The target is a tetratricopeptide repeat protein from Actinomyces.

Target sequence: NLLGTNHPLTLTTQDNLASAYQATGRLDEAIPLFEQTLADRTRTLGPNHPQTLLSSNNLAGAYWHAGRLDEAIPMFEQTLKDFENLLGTNHPLTLTTQDNLAIAYRTAGRLDEAIPLFEQTLEDFENLFGPNHTDTLTTQANLANAYRAAGRIEDAEKLFERPSGTEEDEQNGTKDDSDQETSH

Starting nanobody, numbered sequentially rather than by an antibody scheme: QVQLQESGGGSVQAGGSLTLSCAASGYTSSGIPMGWFRQAPGKENEGVAAIDLLDGDTTYADSVKGRFTISRDNAKDTVYLRMNSLKPEDTAIYYCASLILPRLGDDNNVYWGQGTQVTVSS

Structure prediction before any mutation:
Amino acid sequence: NLLGTNHPLTLTTQDNLASAYQATGRLDEAIPLFEQTLADRTRTLGPNHPQTLLSSNNLAGAYWHAGRLDEAIPMFEQTLKDFENLLGTNHPLTLTTQDNLAIAYRTAGRLDEAIPLFEQTLEDFENLFGPNHTDTLTTQANLANAYRAAGRIEDAEKLFERPSGTEEDEQNGTKDDSDQETSH
Amino acid sequence: QVQLQESGGGSVQAGGSLTLSCAASGYTSSGIPMGWFRQAPGKENEGVAAIDLLDGDTTYADSVKGRFTISRDNAKDTVYLRMNSLKPEDTAIYYCASLILPRLGDDNNVYWGQGTQVTVSS
């Protein structure tokens, strides 16, 4: 059976089962499956393979969900470093891991570490995909929650501020008229 | 978000061929395996074939090896499953799936297509 326990497609199915257990709060069943998948991928694919790093992220997320932050945070830190080395600092997988680390820091109350990391991640997703992309909006919401946790309510609200566009300020906000003036 | 759209299913006589395609769009989680799963009536989901989008490695279920080929079109983010020498036991709903790197708080680390029916008559 080419789809035995260590086959990559079998390991993907095992992750689906573990995720279902996690979603229903059955962490004592989810975590061993994630641990097994990580160990098997490390052995068969190597510690730096993208599928192995995905497994590391999944297990760190399960530890986070279980409140085991002492295990989750170092694992996210190492996974982020490994994705940076493999794919670079601007790759979507690297940025997603970076956001997850910031979420873990926020959960641990380490807001001085979480907020700058969310801010950098938001800027990088904005540059990569633009301000309305799902990944950008997700990090924006995560940063807003970190600001609120830090008591920085106005900063959180500013993230969702939208230009009116209707009654553009005549002095400064009439863009085309300003451009016409500038182009003398 | 990754969105997966399958096409190419249908009915064919035993021994025939079909090619399924799965187009991925939206935010890409490059380097995550894409694959095909199938579910026959009354049976559990089973993996059929997978391709690693970073290095192109492929894997196949024993029941389809030598008959099915998974491939990708790098230019269009499309994964294909060419199915040759089809048998009645290949009859199933075929699902494209993409494993993504989940955000914390997200309940899903796999995106599934809606499925496409393949029916092989004897």
């Amino acid at each position: 059976n080419l789809l035995g326990t260590n086959h990559p497609l079998t390991l993907t199915t095992q992750d689906n089962l573990a995720s279902a257990y996690q979603a229903t709060g059955r962490l004592d069943e989810a975590i061993p499956l994630f641990e097994q998948t990580l160990a098997d991928r490390t052995r068969t694919l190597g510690p730096n393979h993208p599928q192995t790093l995905l497994s590391s992220n999944n297990l760190a997320g399960a530890y986070w969900h279980a409140g085991r932050l002492d295990e989750a945070i170092p694992m996210f830190e190492q996974t982020l470093k490994d994705f940076e080395n493999l794919l670079g600092t601007n790759h979507p997988l690297t940025l997603t891991t970076q956001d997850n680390l910031a979420i873990a820091y926020r959960t641990a109350g380490r807001l001085d570490e979480a907020i700058p990391l969310f801010e950098q991640t938001l800027e990088d997703f904005e540059n990569l995909f633009g301000p309305n992309h799902t990944d950008t909006l997700t990090t924006q919401a995560n940063l807003a929650n970190a600001y609120r946790a830090a008591g920085r309510i106005e900063d959180a609200e500013k993230l969702f501020e939208r230009p009116s566009g209707t009654e553009e300020d005549e002095q400064n906000g009439t863009k085309d008229d300003s451009d016409q003036e500038t182009s003398h | 978000q990754v969105q997966l759209q399958e096409s190419g299913g249908g009915s064919v006589q035993a021994g025939g061929s079909l090619t399924l395609s799965c187009a991925a769009s939206g935010y890409t989680s490059s380097g995550i395996p894409m694959g095909w799963f199938r579910q026959a009536p009354g049976k559990e989901n089973e993996g059929v074939a997978a391709i690693d989008l970073l290095d192109g490695d492929t894997t196949y279920a024993d029941s389809v090896k030598g008959r099915f080929t998974i491939s990708r079109d790098n230019a269009k983010d499309t994964v294909y499953l060419r199915m040759n020498s089809l048998k009645p036991e290949d009859t199933a709903i075929y699902y494209c799936a993409s494993l993504i790197l989940p955000r914390l708080g997200d309940d899903n680390n796999v995106y599934w297509g809606q499925g496409t029916q393949v029916t092989v008559s004897s």

Every structure and outcome here is a computational prediction, and none has been measured in an assay.

True or false: Y27L/R103L/G105P makes the nanobody a weaker binder.

Result: False; predicted binding barely shifts. In CDR3, Arg103 forms salt bridges with target Asp99 and Asp135, whereas leucine only packs there. In CDR1, Leu27 gives up most of the tyrosine's contacts. Meanwhile, Pro105 settles against target Trp64 and makes a backbone hydrogen bond to His65, so gains may offset losses. The starting design remains the baseline.

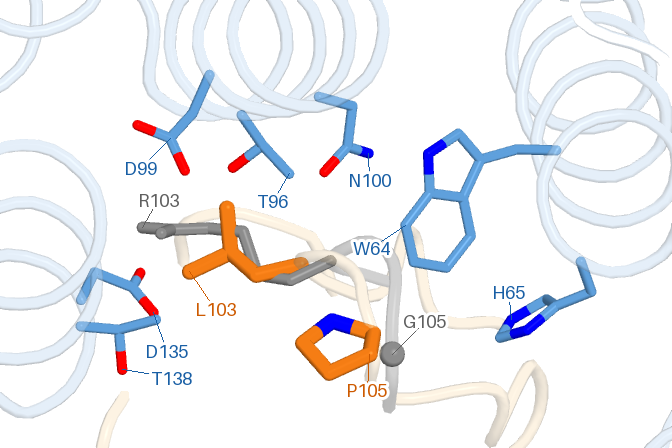
R103L and G105P near target Trp64, His65, Asp99 and Asp135, with old side chains gray, new ones orange and target residues blue. Each close-up shows one of several predicted models, with close polar atoms joined by dashes; the description keeps to bonds found in a majority of the models.

Does binding survive P102R/R103N/N109L intact?

Result: No, it is predicted to weaken. In the baseline's CDR3, Pro102's backbone hydrogen-bonds to target Asn100, Arg103 pairs with the aspartates, and Asn109 hydrogen-bonds to target Ser19. The mutant has no reliable modelled pose, and the three effects cannot be separated.

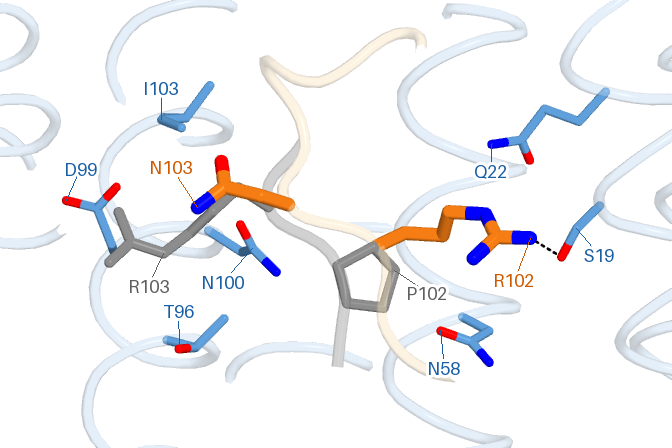
R103N and P102R with target Asn58, Asp99 and Asn100.

What does D52T do to binding?

Result: Neutral, by prediction. In CDR2, Asp52's hydrogen bond to target Gln51 gives way to threonine packing on the same residue, and a few contacts elsewhere fade. That bond appears dispensable, but the baseline stays.

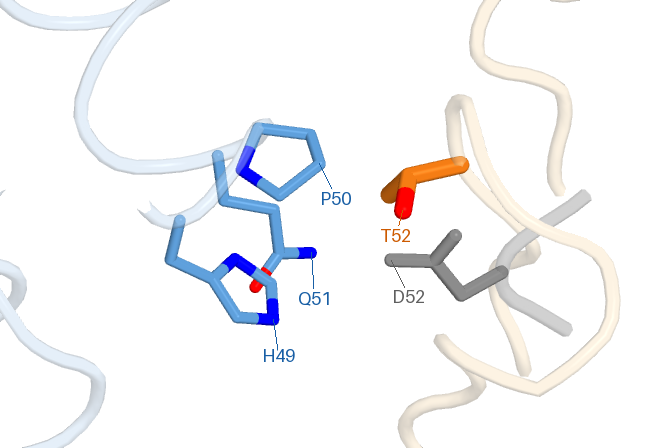
D52T with target His49, Pro50 and Gln51.

How would S30V/P102I/R103N change engagement with the target?

Result: It weakens predicted engagement. Ser30 in CDR1 only grazes target His91 and Leu93, and the mutant cannot be placed with confidence. Both mutants that remove Pro102 and Arg103 together fare worse, suggesting that the proline's rigidity, the arginine's charge, or both are useful.

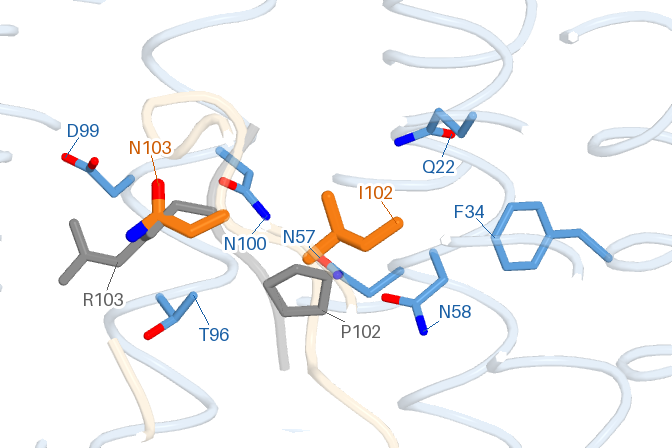
R103N and P102I with target Asn57, Asp99 and Asn100.

As we decide what to keep, should L101K bind worse than the baseline?

Result: Yes, it is expected to bind worse. Leu101 in CDR3 nestles among target Leu54, Asn57, Phe83, Leu93, Thr96 and Thr97. No trustworthy pose emerges with lysine, probably because burying a charge in this largely nonpolar pocket is costly.

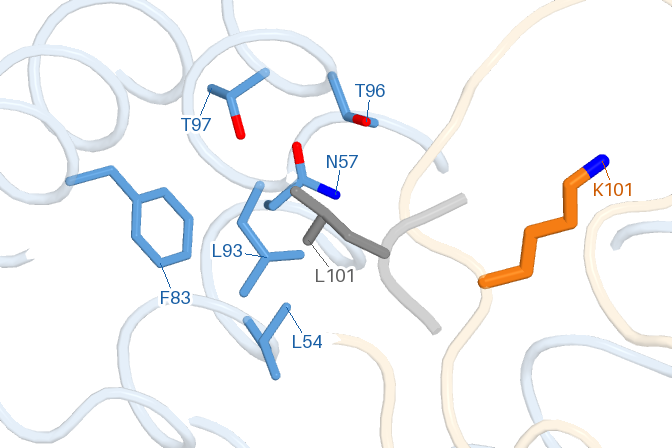
L101K with target Leu54, Phe83, Leu93 and Thr96.

Will the target be bound less tightly after S29L/R103S/G105D?

Result: Yes, less tightly in the prediction. The baseline's Ser29 has no consistent contact, and Gly105 just brushes target Trp64. Serine cannot reproduce Arg103's salt bridges, and Asp105 adds negative charge to a loop facing target aspartates. Either might hurt, but the new pose is too uncertain to tell.

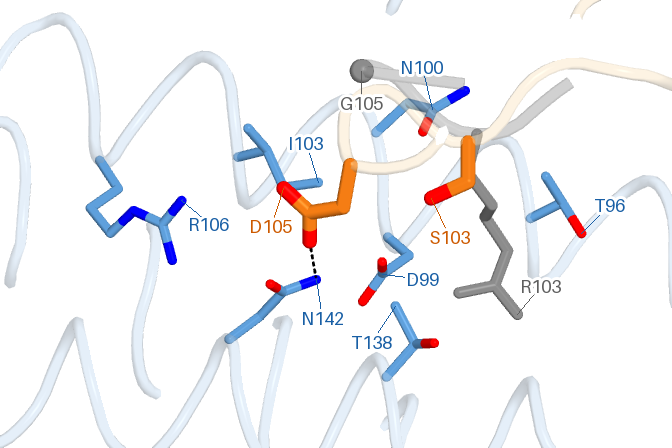
R103S and G105D with target Asp99, Asn100 and Thr138.

True or false: N109L makes the nanobody a weaker binder.

Result: False, it becomes a stronger predicted binder. Asn109's hydrogen bond to target Ser19 is traded for leucine packing against Ser19, Phe34 and Asn58, though binder Leu101 slips away from target Leu54. Covering the phenylalanine with a nonpolar side chain is plausibly worth more than the polar bond. This also points to the other replacements as the problem in P102R/R103N/N109L. N109L joins the baseline.

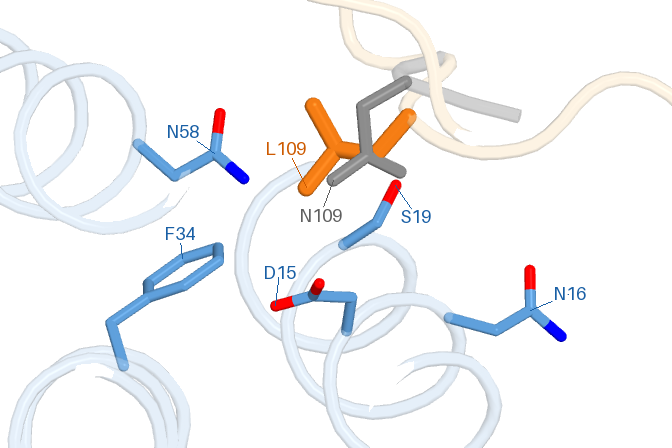
N109L with target Ser19, Phe34 and Asn58.

Does binding survive L99E/L104G/D107N intact?

Result: No, predicted binding falls sharply, leaving no dependable pose. In the baseline's CDR3, Leu99 lies against target Asp15 and Leu54, Leu104 against target Trp64, Phe76, Asn100 and Ile103, and Asp107 against target Ser19 and Ala23. Glutamate may repel Asp15, and glycine would leave an aromatic pocket empty, though neither is tested alone.

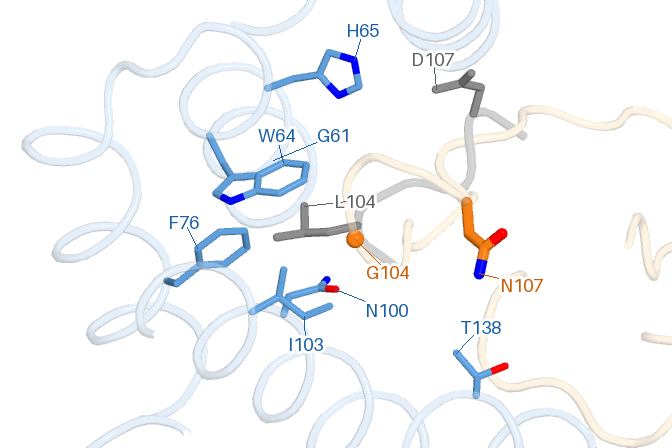
L104G and D107N with target Trp64, His65, Phe76 and Ile103.

What is the effect of Y27Q on binding?

Result: Neutral, as computed. In this baseline, Tyr27 has no lasting contact with the target, so there is little to lose. Glutamine reaches target His133 without a clear benefit, and the baseline is unchanged.

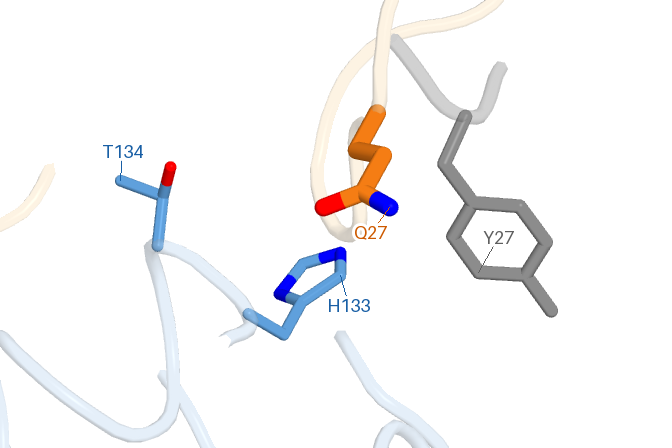
Y27Q near target His133 and Thr134, with the old binder laid onto the new pose.

How would I32W/A50Y/L104N alter engagement with the target?

Result: It greatly weakens modelled engagement, and no convincing pose is found. Ile32 in CDR1 rests on target Pro50 and Leu93, and Ala50 in CDR2 on target Leu9, so large rings may crowd both sites. Asn104 also offers a polar group to leucine's hydrophobic pocket. Any of these could contribute.

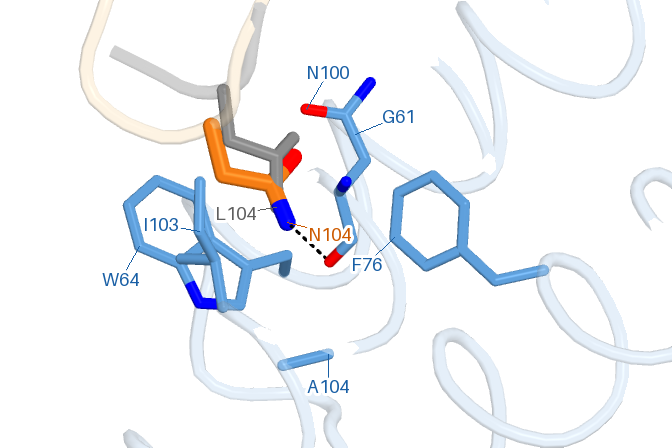
L104N with target Trp64, Phe76, Asn100 and Ile103.

If we are choosing designs to keep, should L101T bind worse than the baseline?

Result: Yes, far worse by prediction. Leu101 here contacts target Asn57, Phe83, Leu93 and Thr96, while the mutant has no settled pose. Threonine is shorter and more polar, so it probably cannot fill the pocket.

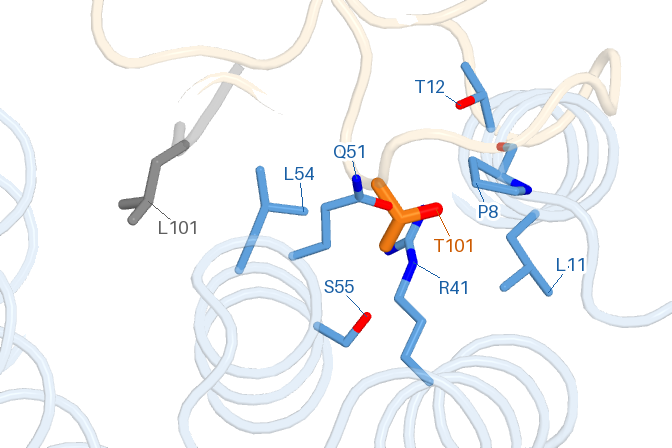
L101T with target Arg41, Gln51 and Leu54, the mutant laid onto the earlier design's pose.

Will L109S loosen the hold on the target?

Result: Yes, the predicted hold is looser. Serine keeps none of leucine's packing on target Ser19, Phe34 and Asn58, and binder Asp52 loses its bond to target Gln51. Binder Leu101 and Pro102 gain contacts, apparently without compensating. Leucine has now outdone both polar residues tried at 109.

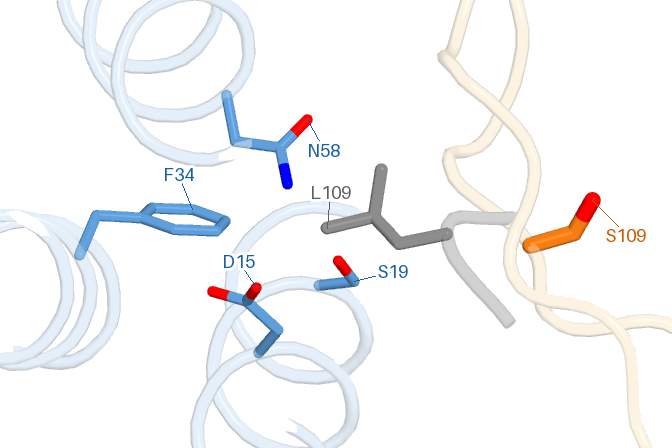
L109S with target Asp15, Ser19, Phe34 and Asn58.

True or false: L101S makes the nanobody a weaker binder.

Result: True, it is predicted to be much weaker, with no credible pose. Serine offers little to replace leucine's contact with target Phe83 and Leu93. Together with lysine and threonine, it suggests that this pocket needs nonpolar bulk.

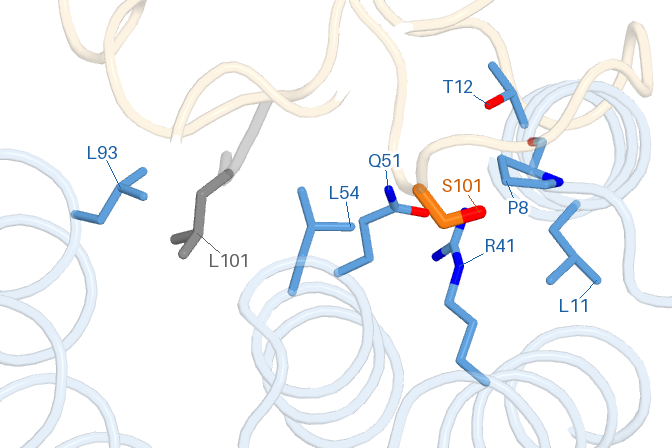
L101S with target Gln51, Leu54 and Leu93, the mutant laid onto the earlier design's pose.

Does binding come through Y27A/L101P/R103Y intact?

Result: No, computed binding drops steeply and the pose is unresolved. Tyr27 has no stable contact to lose, but proline shortens the side chain at 101 and constrains the backbone, while tyrosine removes Arg103's charge. The earlier single replacements make the loss of Leu101 a likely contributor.

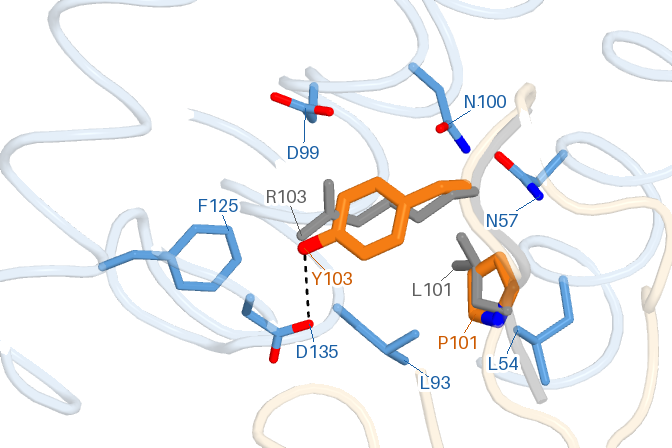
R103Y and L101P with target Leu54, Leu93, Asp99 and Asp135.

How does P33A affect binding?

Result: Positive, and the predicted gain is large. Pro33, at the end of CDR1, packs against target Gln51, which alanine only skims. Elsewhere, binder Leu54 gains contact with target Leu93, and binder Leu101 regains target Leu54. Removing the ring may let the loops seat better, though the contacts hardly explain so large a gain. P33A joins the baseline.

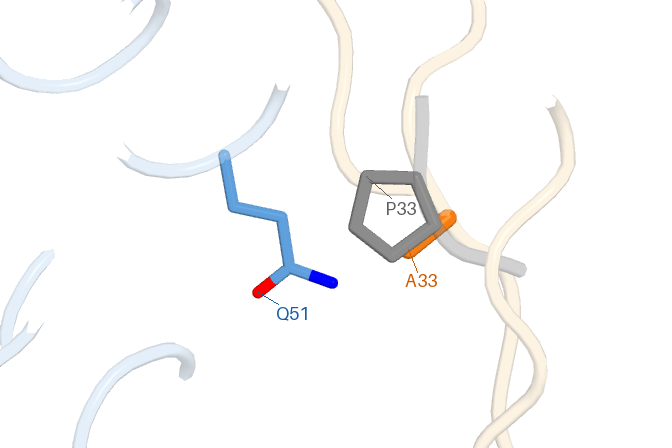
P33A with target Gln51.

How would Y27Q/S30Q/L54I change engagement with the target?

Result: It strengthens predicted engagement. Where Tyr27 had no persistent contact, Gln27 lies against target Thr134 and hydrogen-bonds to Asp135. Gln30, like the serine, only grazes target Leu93. In CDR2, Ile54 keeps target Pro50 and Leu93 but loses Leu87, while neighboring Asp55 gains a hydrogen bond to target His49. The new polar bonds may help, but Y27Q alone was neutral on an earlier baseline, so no single replacement earns the credit. All three are kept.

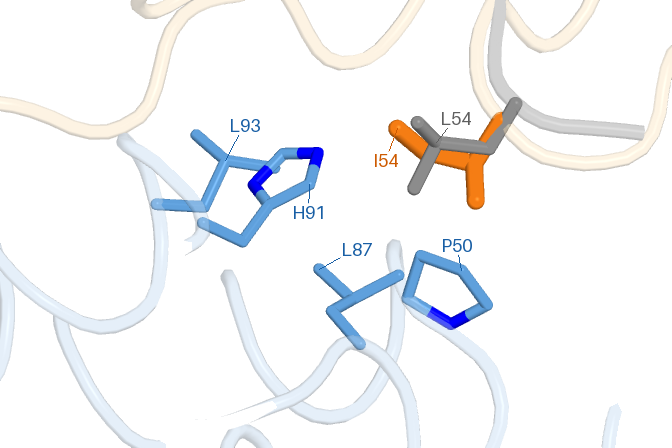
L54I with target Pro50, Leu87, His91 and Leu93.

The best design overall carries Y27Q/S30Q/P33A/L54I/N109L and is predicted to bind far better than the start, with a confidently modelled interface.

Final sequence: QVQLQESGGGSVQAGGSLTLSCAASGQTSQGIAMGWFRQAPGKENEGVAAIDLIDGDTTYADSVKGRFTISRDNAKDTVYLRMNSLKPEDTAIYYCASLILPRLGDDNLVYWGQGTQVTVSS

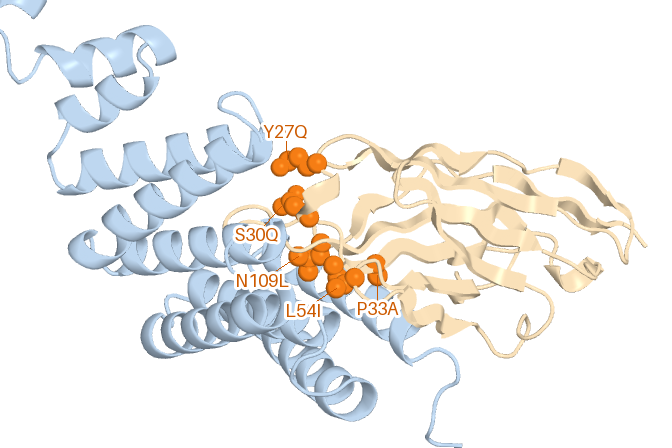
The final complex, with the target pale blue, the binder pale orange and side chains that differ from the start shown as orange spheres.

The predictions favor a binder whose CDR3 sets leucines into the target's helical surface. The clearest cases are Leu101, against target Phe83 and Leu93, and Leu109, against target Phe34. Leu104, beside target Trp64 and Phe76, looks similarly suited, although it was only replaced in combination. Arg103 complements target Asp99 and Asp135, but one mutant held level without it, so its charge may not be essential.

Outside CDR3, the predictions prefer alanine to proline at binder position 33, accept glutamine at 27 and isoleucine at 54, and tolerate aspartate or threonine at 52. They argue most directly against charged or small polar side chains at 101 and polar ones at 109. More tentatively, they discourage stripping the hydrophobic side chain from 104 or replacing Pro102 and Arg103 together.